# Mutating a nanobody against a PWI domain

A tyrosine on a loop, just past a pair of helical leucines, is the landmark of this site. Nearby lie a helix bearing threonine, valine and another tyrosine, and a helix ending in two aspartates and a methionine. The target is a PWI domain-containing protein from the Pentapetalae, and the binder is a nanobody.

Target sequence: MGSELRTWVSDKLMSLLGYSQSTVVSYVLNLAKKASSAANLSNQLVDDMGMSSSSETIVFAQEIFARVECKTTGTNLYLQQEREATMLARKQKA

Starting nanobody: QVQLQESGGGLVQAGGSLRLSCAASGNISGIFWMGWYRQAPGKEREFVAGIMGKFIDYADSVKGRFTISRDNAKNTVYLQMNSLKPEDTAVYYCAARKYGNPDPYWGQGTQVTVSS

Structure prediction before any mutation:
């Protein structure tokens, strides 16, 4: 991944936490590369890194996941789109 | 509104070990990060180690020698310092970061002196 993605992640971490370091950015990007979906990434940010269980964390996970997928295969984008549609359908039923 | 109290500093010979403790008290709800910085005479304060959930980070100069850990029940973070070198001599400060506050909270520091 190029420096643009790392800079963007760093800026988002500063906005969310008031804290960012090169090592934290690498850690977050590694979680995103391994995640099966944006929802999975969001859960890992909460469980693994202790981020708050909030809409801001969910949006952050969605944005990172999409950007990591744009630099990888279209399979990841497809899986993200299907999971997002499923989550939206569940919210509408609630 | 967060108070941080360091302990465990002292004088040790090179190659020796020390364990620092930092206990957080007060309004500790929302602390997401705790860590250690150090400042040697005439130098700027530098990052040593930090812990955020399961994520642990170290400065390159201490990797493999220092270990950060925490006890959630006691709201306490520890720094195990092994294979100490004279260049590790500094005042060690505990720091904590809380959601909604852009500035970290700081302890008063504990002196670590490593003699050759």
């Amino acid at each position: 991944m190029g420096s643009e993605l790392r800079t963007w992640v760093s800026d988002k971490l500063m906005s969310l936490l008031g804290y960012s370091q090169s090592t934290v950015v690498s850690y977050v990007l590694n979680l995103a590369k391994k995640a099966s979906s944006a929802a999975n990434l969001s859960n890992q940010l909460v469980d693994d890194m202790g981020m708050s269980s909030s809409s801001e964390t969910i949006v952050f996970a969605q944005e990172i996941f999409a950007r990591v997928e744009c630099k990888t295969t279209g399979t990841n984008l497809y899986l993200q789109q299907e999971r997002e549609a499923t989550m939206l359908a569940r919210k509408q039923k609630a | 509104q967060v108070q941080l109290q360091e302990s465990g500093g002292g004088l040790v010979q090179a190659g020796g070990s020390l364990r620092l403790s930092c206990a957080a008290s007060g309004n500790i709800s929302g602390i997401f990060w705790m860590g250690w910085y150090r400042q040697a005479p005439g130098k700027e304060r530098e990052f040593v180690a930090g812990i955020m959930g399961k994520f642990i980070d170290y400065a390159d100069s201490v990797k493999g020698r220092f270990t950060i850990s925490r006890d959630n029940a006691k709201n306490t973070v520890y720094l195990q310092m092994n294979s100490l070198k004279p260049e590790d001599t500094a005042v060690y400060y505990c720091a904590a970061r809380k959601y909604g506050n852009p500035d970290p909270y700081w302890g008063q520091g504990t002196q670590v002196t490593v003699s050759s």

Numbering runs sequentially along each chain and follows no antibody scheme. All structures here, and every gain, loss or unchanged result, are estimated by computation rather than measured.

At the start, the binder's CDR1 places Phe32 on target Leu17 and Trp33 on target Tyr19. CDR2 reaches the target's helices through Met52, Lys54, Phe55 and Asp57, while CDR3 meets its loops through Arg97 and Tyr99. Each step mutates the current lead, the best design so far, and the mutations are kept only if the variant comes out ahead.

## Step 1: Phe55 to Ile, Asp57 to Arg, Tyr99 to Trp

This variant is expected to be a much weaker binder. In CDR2, Phe55 lies against target Thr23, Val24 and Tyr27, and Asp57 hydrogen bonds to Thr23. In CDR3, Tyr99 covers target Leu17, Met51 and Ser52. Removing a ring, reversing a charge and enlarging another ring could each spoil the fit, but the variant has no reliable pose to inspect.

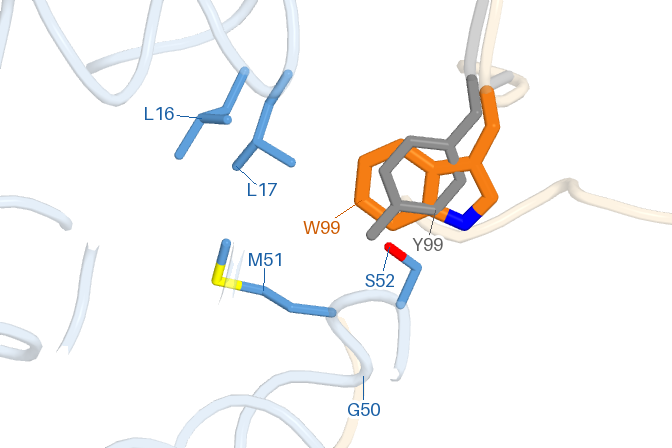
Tyr99 to Trp, overlaid on the earlier pose near target Leu17, Met51 and Ser52, with the old side chain gray, the new one orange and target residues blue. Each close-up shows one of several predicted models, with close polar atoms joined by dashes; the discussion ignores those that don't recur across predictions.

## Step 2: Trp33 to Gly, Phe55 to Tyr

The pair comes out behind in the prediction, with its placement uncertain. Glycine removes the indole that rests on target Tyr19, whereas tyrosine merely adds a hydroxyl to the ring at binder position 55. The lost aromatic contact seems the likelier cost.

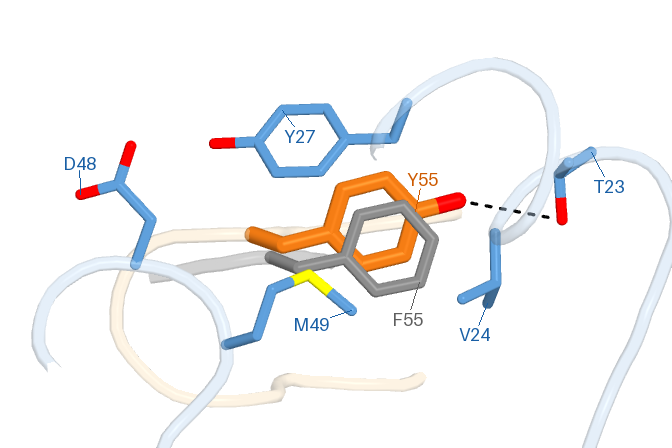
Phe55 to Tyr beside target Thr23, Val24 and Tyr27.

## Step 3: Tyr99 to Arg, Asn101 to Asp

The modelled interaction gets weaker, and no dependable pose emerges. Arginine replaces the CDR3 ring that hydrogen bonds to the backbone of target Ser52. Binder Asn101 has no consistent contact, but aspartate adds negative charge for an already acidic site. Either could be responsible.

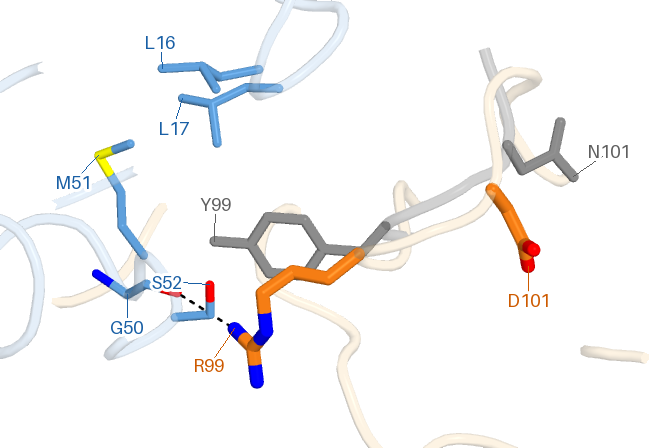
Tyr99 to Arg and Asn101 to Asp, with target Leu17, Met51 and Ser52.

## Step 4: Phe55 to Tyr, Lys98 to Arg, Tyr99 to Arg

These mutations are predicted to be advantageous, and the variant becomes the current lead. Tyr55 keeps the old ring's packing and adds hydrogen bonds to target Thr23 and, backbone to backbone, Asp48. Arg99 still lies along target Leu17, Met51 and Ser52, as its long aliphatic stem allows, but bonds to the backbone of Gly50 instead of Ser52. Arg98 only grazes target Leu17.

Elsewhere, binder Gly100 gains a backbone bond with target Leu17, Phe32 reaches target Gly50, and Met52 shifts from target Leu17 to Tyr19. Binder Arg97 loses its bond to target Gly18. No single mutation can take the credit, though Tyr55 and Arg99 evidently can succeed with different partners.

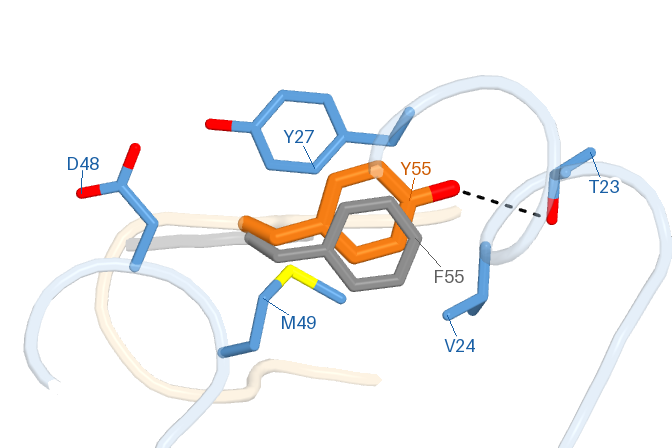
Phe55 to Tyr among target Thr23, Val24, Tyr27 and Asp48.

## Step 5: Lys54 to Arg, Asn101 to Asp

This variant falls far behind in the prediction and cannot be placed reliably. Arginine preserves the positive charge of binder Lys54 beside target Asp48. Asp101 puts a carboxylate where the binder now brushes target Leu17 and Gly18. Having also featured in the loss at step 3, it is the stronger suspect.

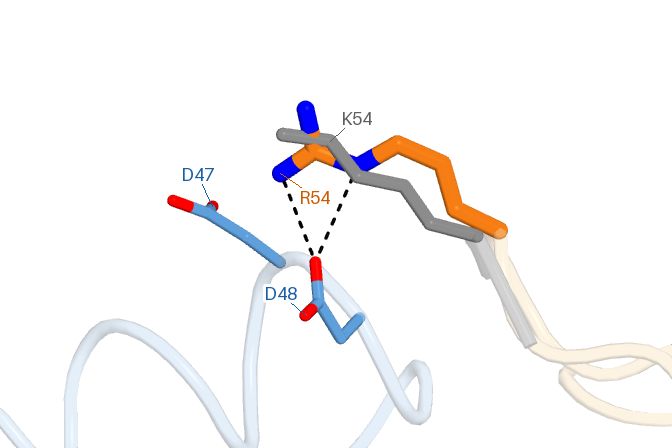
Lys54 to Arg next to target Asp47 and Asp48.

## Step 6: Arg97 to Tyr, Gly100 to Glu, Pro102 to Ile

The modelled interaction weakens sharply, leaving the pose unresolved. In the current lead's CDR3, Arg97 rests on target Tyr19, Gly100 bonds to the Leu17 backbone, and Pro102 skims target Met14 and Gly18. Replacing both glycine and proline may reshape the loop, and its charge also becomes more negative.

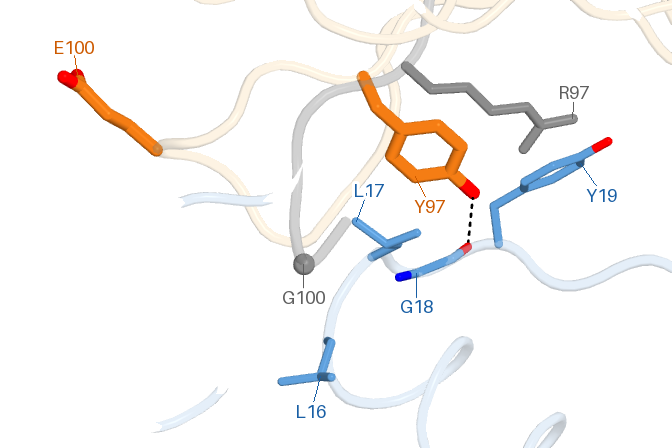
Arg97 to Tyr and Gly100 to Glu near target Leu17, Gly18 and Tyr19.

## Step 7: Phe32 to Tyr, Met52 to Glu, Gly100 to Pro

A much weaker binder is expected, with no clear pose. Binder Phe32 sits on target Leu17, Tyr19 and Gly50, and binder Met52 on Tyr19 and Met49. A hydroxyl and a carboxylate may be costly to bury on this largely nonpolar patch. Proline also removes the backbone NH at binder position 100.

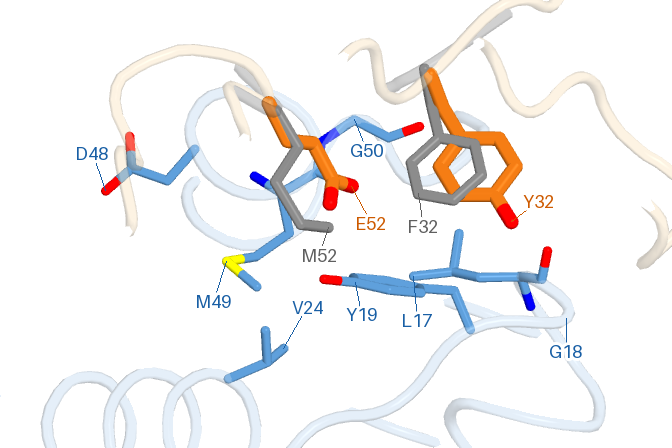
Phe32 to Tyr and Met52 to Glu, overlaid on the earlier pose near target Leu17, Tyr19 and Met49.

## Step 8: Arg97 to Gln, Arg98 to Asn, Pro102 to Met

The set is predicted to be very damaging, and the binding arrangement is unclear. Of these CDR3 residues, only Arg97 makes a substantial contact, with target Tyr19. Losing two positive charges and a stiffening proline may matter beyond any direct packing.

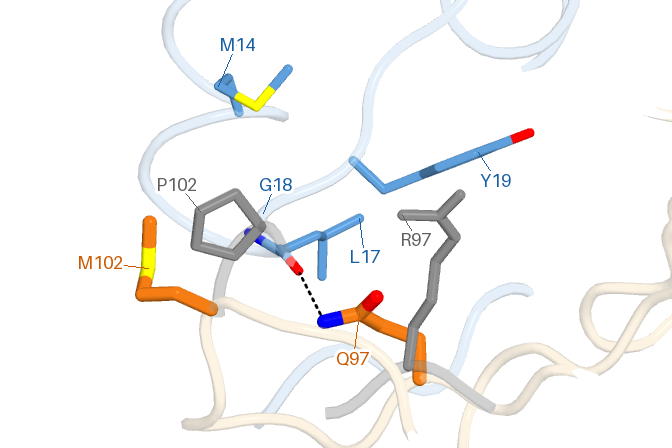
Pro102 to Met and Arg97 to Gln near target Met14, Gly18 and Tyr19.

## Step 9: Lys54 to Arg, Asp103 to Thr

The pair comes out ahead in the prediction and is carried into the current lead. Where Lys54 meets only target Asp48, Arg54 lies against both Asp47 and Asp48 and forms backbone hydrogen bonds with each. Binder Tyr55 gains target Met49 but gives up its bond to Thr23, and Arg99 leaves target Met51.

Binder position 103 makes no lasting contact before or after, though removing its negative charge may suit the acidic site. The contrast with step 5 adds to the suspicion against Asp101.

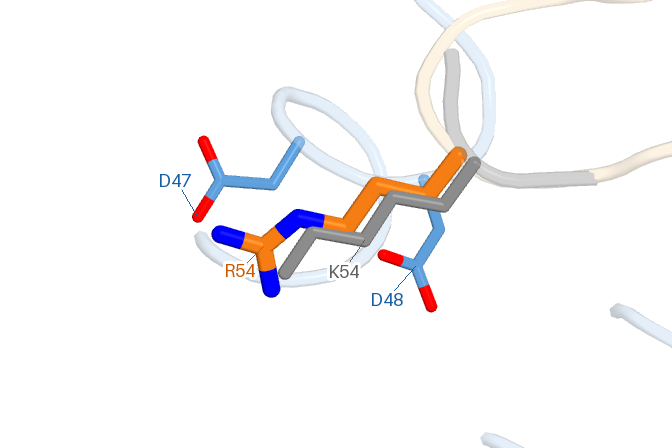
Lys54 to Arg alongside target Asp47 and Asp48.

## Step 10: Phe32 to Leu, Gly100 to Val

The modelled interaction gets much weaker, and the complex has no trustworthy pose. Leucine offers less flat surface than the CDR1 ring spanning target Leu17, Tyr19 and Gly50. Binder Gly100 now bonds to the backbones of target Leu16 and Leu17, a close approach that branched valine could obstruct.

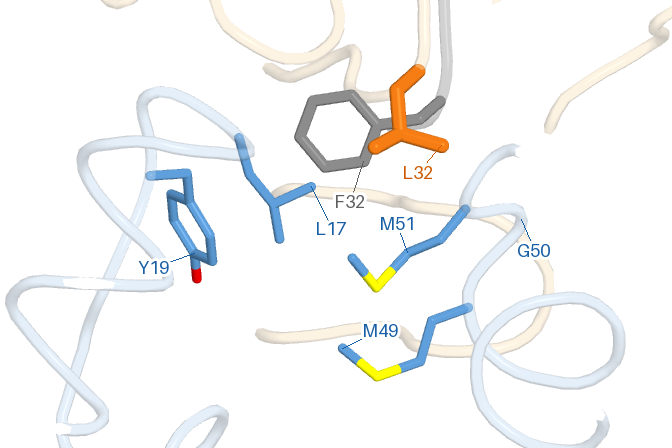
Phe32 to Leu near target Leu17, Tyr19 and Gly50.

## Step 11: Met52 to Leu, Asp57 to Asn, Pro102 to Ser

This variant is expected to be a far weaker binder, and its position is left uncertain. Leucine may not follow flexible Met52 between target Tyr19 and Met49. Asn57 could still hydrogen bond to target Thr23, but without a charge, and Ser102 may loosen CDR3. Modest substitutions can be costly together.

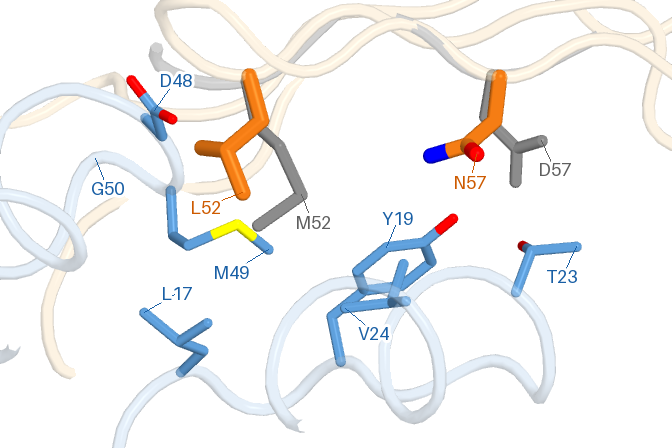
Met52 to Leu and Asp57 to Asn, overlaid on the earlier pose near target Tyr19, Thr23 and Met49.

## Step 12: Met52 to Asp, Tyr55 to Lys, Arg98 to Gly

The prediction puts this variant far behind, without a credible pose. Charged side chains replace binder Met52 and Tyr55, which together cover target Tyr19, Tyr27 and Met49, probably a poor trade on such a surface. Gly98 removes only a glancing contact with target Leu17 but may make CDR3 floppier.

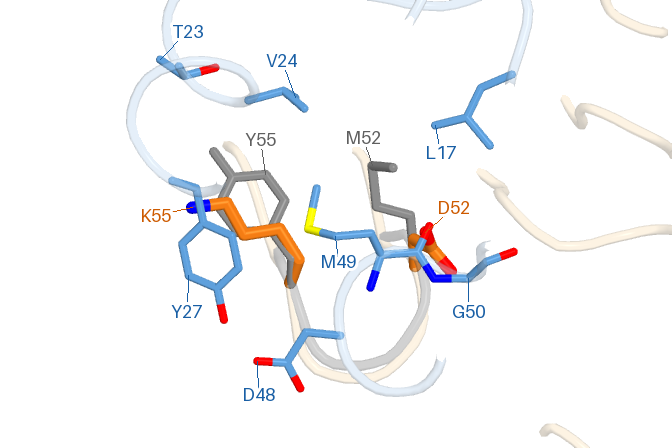
Tyr55 to Lys and Met52 to Asp, overlaid on the earlier pose near target Tyr27, Asp48 and Met49.

## Step 13: Gly53 to Phe, Arg54 to Met, Asn101 to Tyr

These mutations are predicted to be highly damaging. Binder Gly53 only skims the target from Asp47 to Gly50, whereas Phe53 presses on Tyr27 and Asp48. Met54, however, retains none of arginine's contacts with the target aspartates, and binder Tyr55 loses Met49. Binder Met52 gains target Val24, and Tyr101 just brushes Tyr19. The new bulk may push CDR2 out of its backbone pairing, trading hydrogen bonds for packing.

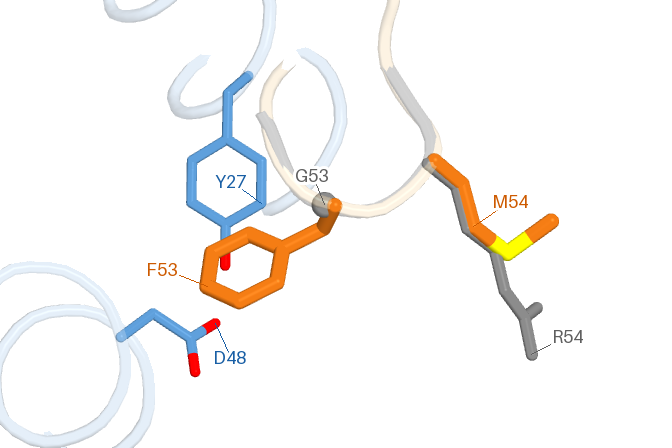
Gly53 to Phe and Arg54 to Met near target Tyr27 and Asp48, with the old binder overlaid on the new pose.

## Step 14: Gly100 to Ser, Pro102 to Arg

The modelled interaction is far weaker, and no pose can be trusted. Even serine may disturb the backbone bonds of binder Gly100 with target Leu16 and Leu17. Arg102 removes a loop constraint near target Met14, and its positive charge does not rescue the pair.

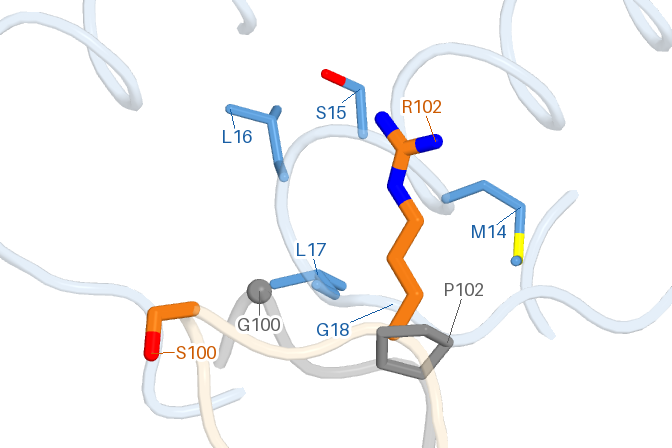
Gly100 to Ser and Pro102 to Arg beside target Met14, Leu16 and Leu17.

## Step 15: Tyr55 to Phe, Arg99 to Phe

This variant comes out far behind in the prediction. Phe55 returns to target Thr23, Val24 and Tyr27 but drops Met49 and the Asp48 backbone bond. Phe99 spreads over target Leu17, Met51, Ser52 and Glu56, without arginine's bond to Gly50.

Binder Arg54 loses its bond with target Asp47, and Phe32 slips off target Tyr19 and Gly50. New bonds from binder Asp57 to target Tyr19 and binder Arg97 to target Gly18 do not compensate. The polar groups at 55 and 99 may help hold the whole interface in register.

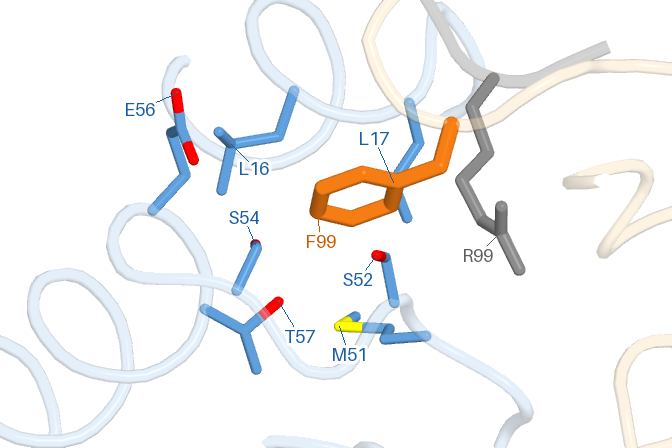
Arg99 to Phe among target Leu17, Met51, Ser52 and Glu56.

## Step 16: Phe32 to Tyr, Tyr55 to Val, Gly100 to Leu

A considerably weaker binder is expected, and the pose is indeterminate. Tyr32 brings a hydroxyl toward target Leu17, Val55 is probably too short to cover target Tyr27 and Met49, and Leu100 may crowd the CDR3 backbone pairing. Their effects cannot be separated.

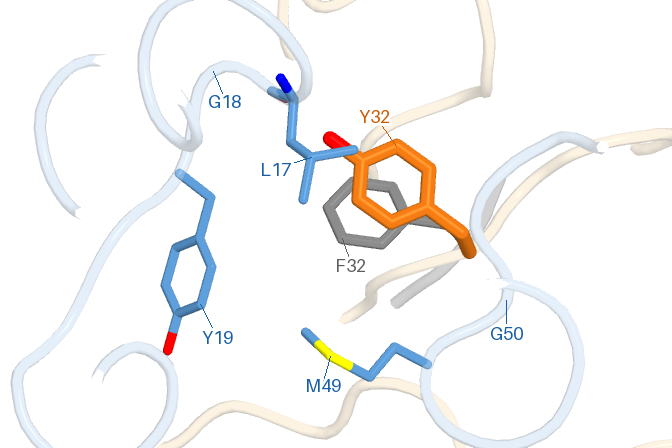
Phe32 to Tyr near target Leu17, Tyr19 and Gly50.

## Step 17: Asp57 to Glu, Arg98 to Lys, Gly100 to Pro

The modelled interaction gets weaker. Glu57 keeps the bond to target Thr23, and Lys98 grazes target Leu17 as arginine does. Pro100, lacking a backbone NH, loses glycine's bonds and only skims target Ser15 to Gly18.

Binder Tyr55 regains its bond to target Thr23, but the CDR2 backbone bonds from Arg54 to target Asp47 and Tyr55 to target Asp48 disappear, and Trp33 leaves target Tyr19. Proline is the likeliest cause, since the other mutations preserve their local contacts.

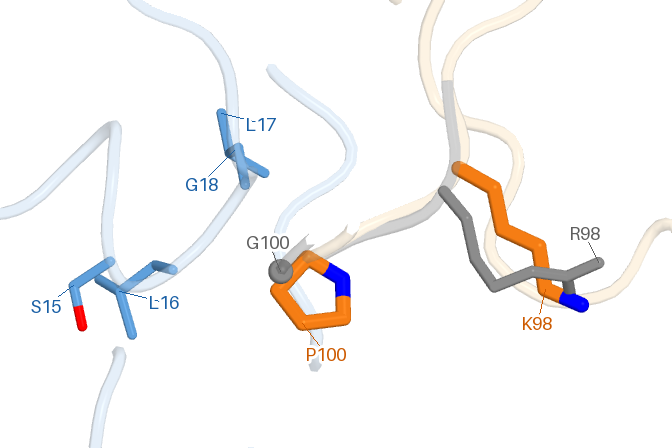
Gly100 to Pro and Arg98 to Lys beside target Leu16, Leu17 and Gly18.

## Step 18: Tyr55 to Gln, Gly100 to Ser

The pair is predicted to be severely damaging, with no settled pose. Glutamine can hydrogen bond but has no ring to lay on target Tyr27 and Met49. Ser100 again alters the binder's close approach to target Leu16 and Leu17.

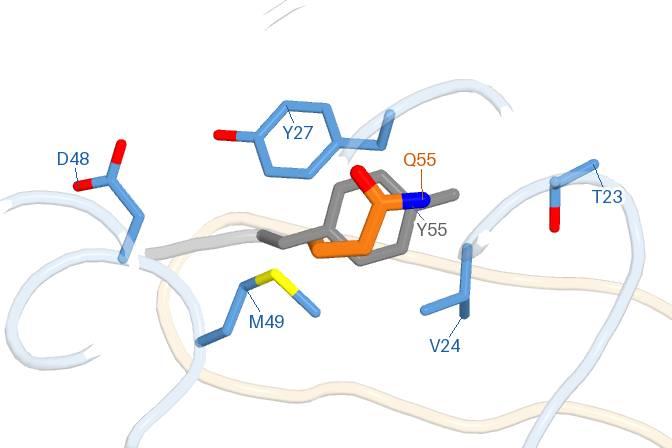
Tyr55 to Gln near target Tyr27, Asp48 and Met49.

## Step 19: Arg54 to His, Asp57 to Asn, Asn101 to Ser

This variant trails far behind in the prediction and yields no convincing pose. His54 is shorter than arginine and mostly neutral, so it probably suits target Asp47 and Asp48 less well. Asn57 neutralizes the partner of target Thr23, while Ser101 alters only a light contact with target Leu17 and Gly18.

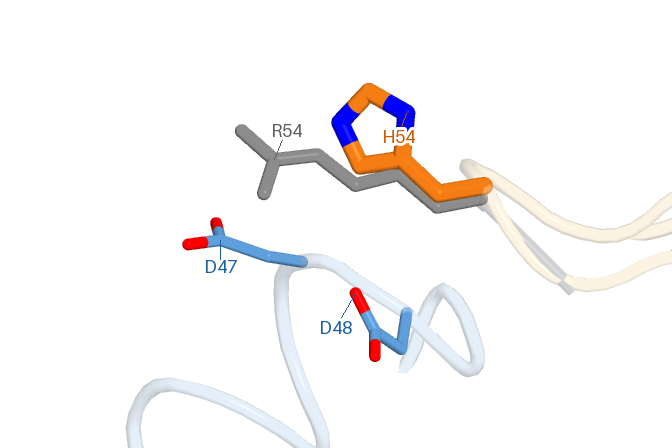
Arg54 to His, overlaid on the earlier pose beside target Asp47 and Asp48.

## The final design

The best design overall comes from step 9 and carries Lys54 to Arg, Phe55 to Tyr, Lys98 to Arg, Tyr99 to Arg and Asp103 to Thr. It is expected to be a much stronger binder than the start, although confidence in its modelled interface is only moderate.

Final nanobody: QVQLQESGGGLVQAGGSLRLSCAASGNISGIFWMGWYRQAPGKEREFVAGIMGRYIDYADSVKGRFTISRDNAKNTVYLQMNSLKPEDTAVYYCAARRRGNPTPYWGQGTQVTVSS

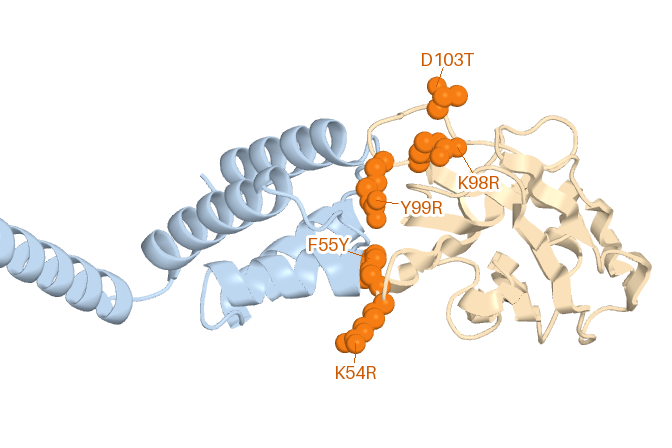
The whole final complex, with the target pale blue, the binder pale orange and side chains that differ from the start as orange spheres.

## What this target wants from a binder

The predictions favor nonpolar cover for target Leu17, Tyr19 and Met49, supplied by binder Phe32, Trp33 and Met52, with Arg97 also resting on Tyr19. In CDR2 they favor a small residue at 53, arginine at 54 beside target Asp47 and Asp48, tyrosine at 55 on target Tyr27, and an acidic hydrogen bond acceptor at 57 for target Thr23. In CDR3 they favor arginine at 99, reaching the target Gly50 backbone, and glycine at 100, pairing with target Leu16 and Leu17.

They disfavor charged side chains at binder position 52, loss of the rings at 32, 33 or 55, added negative charge in CDR3, and replacement of Gly100 or Pro102. Because every step combines mutations, each preference is an inference. The broader pattern is that extra packing is not predicted to pay when it costs the backbone hydrogen bonds of CDR2 or CDR3.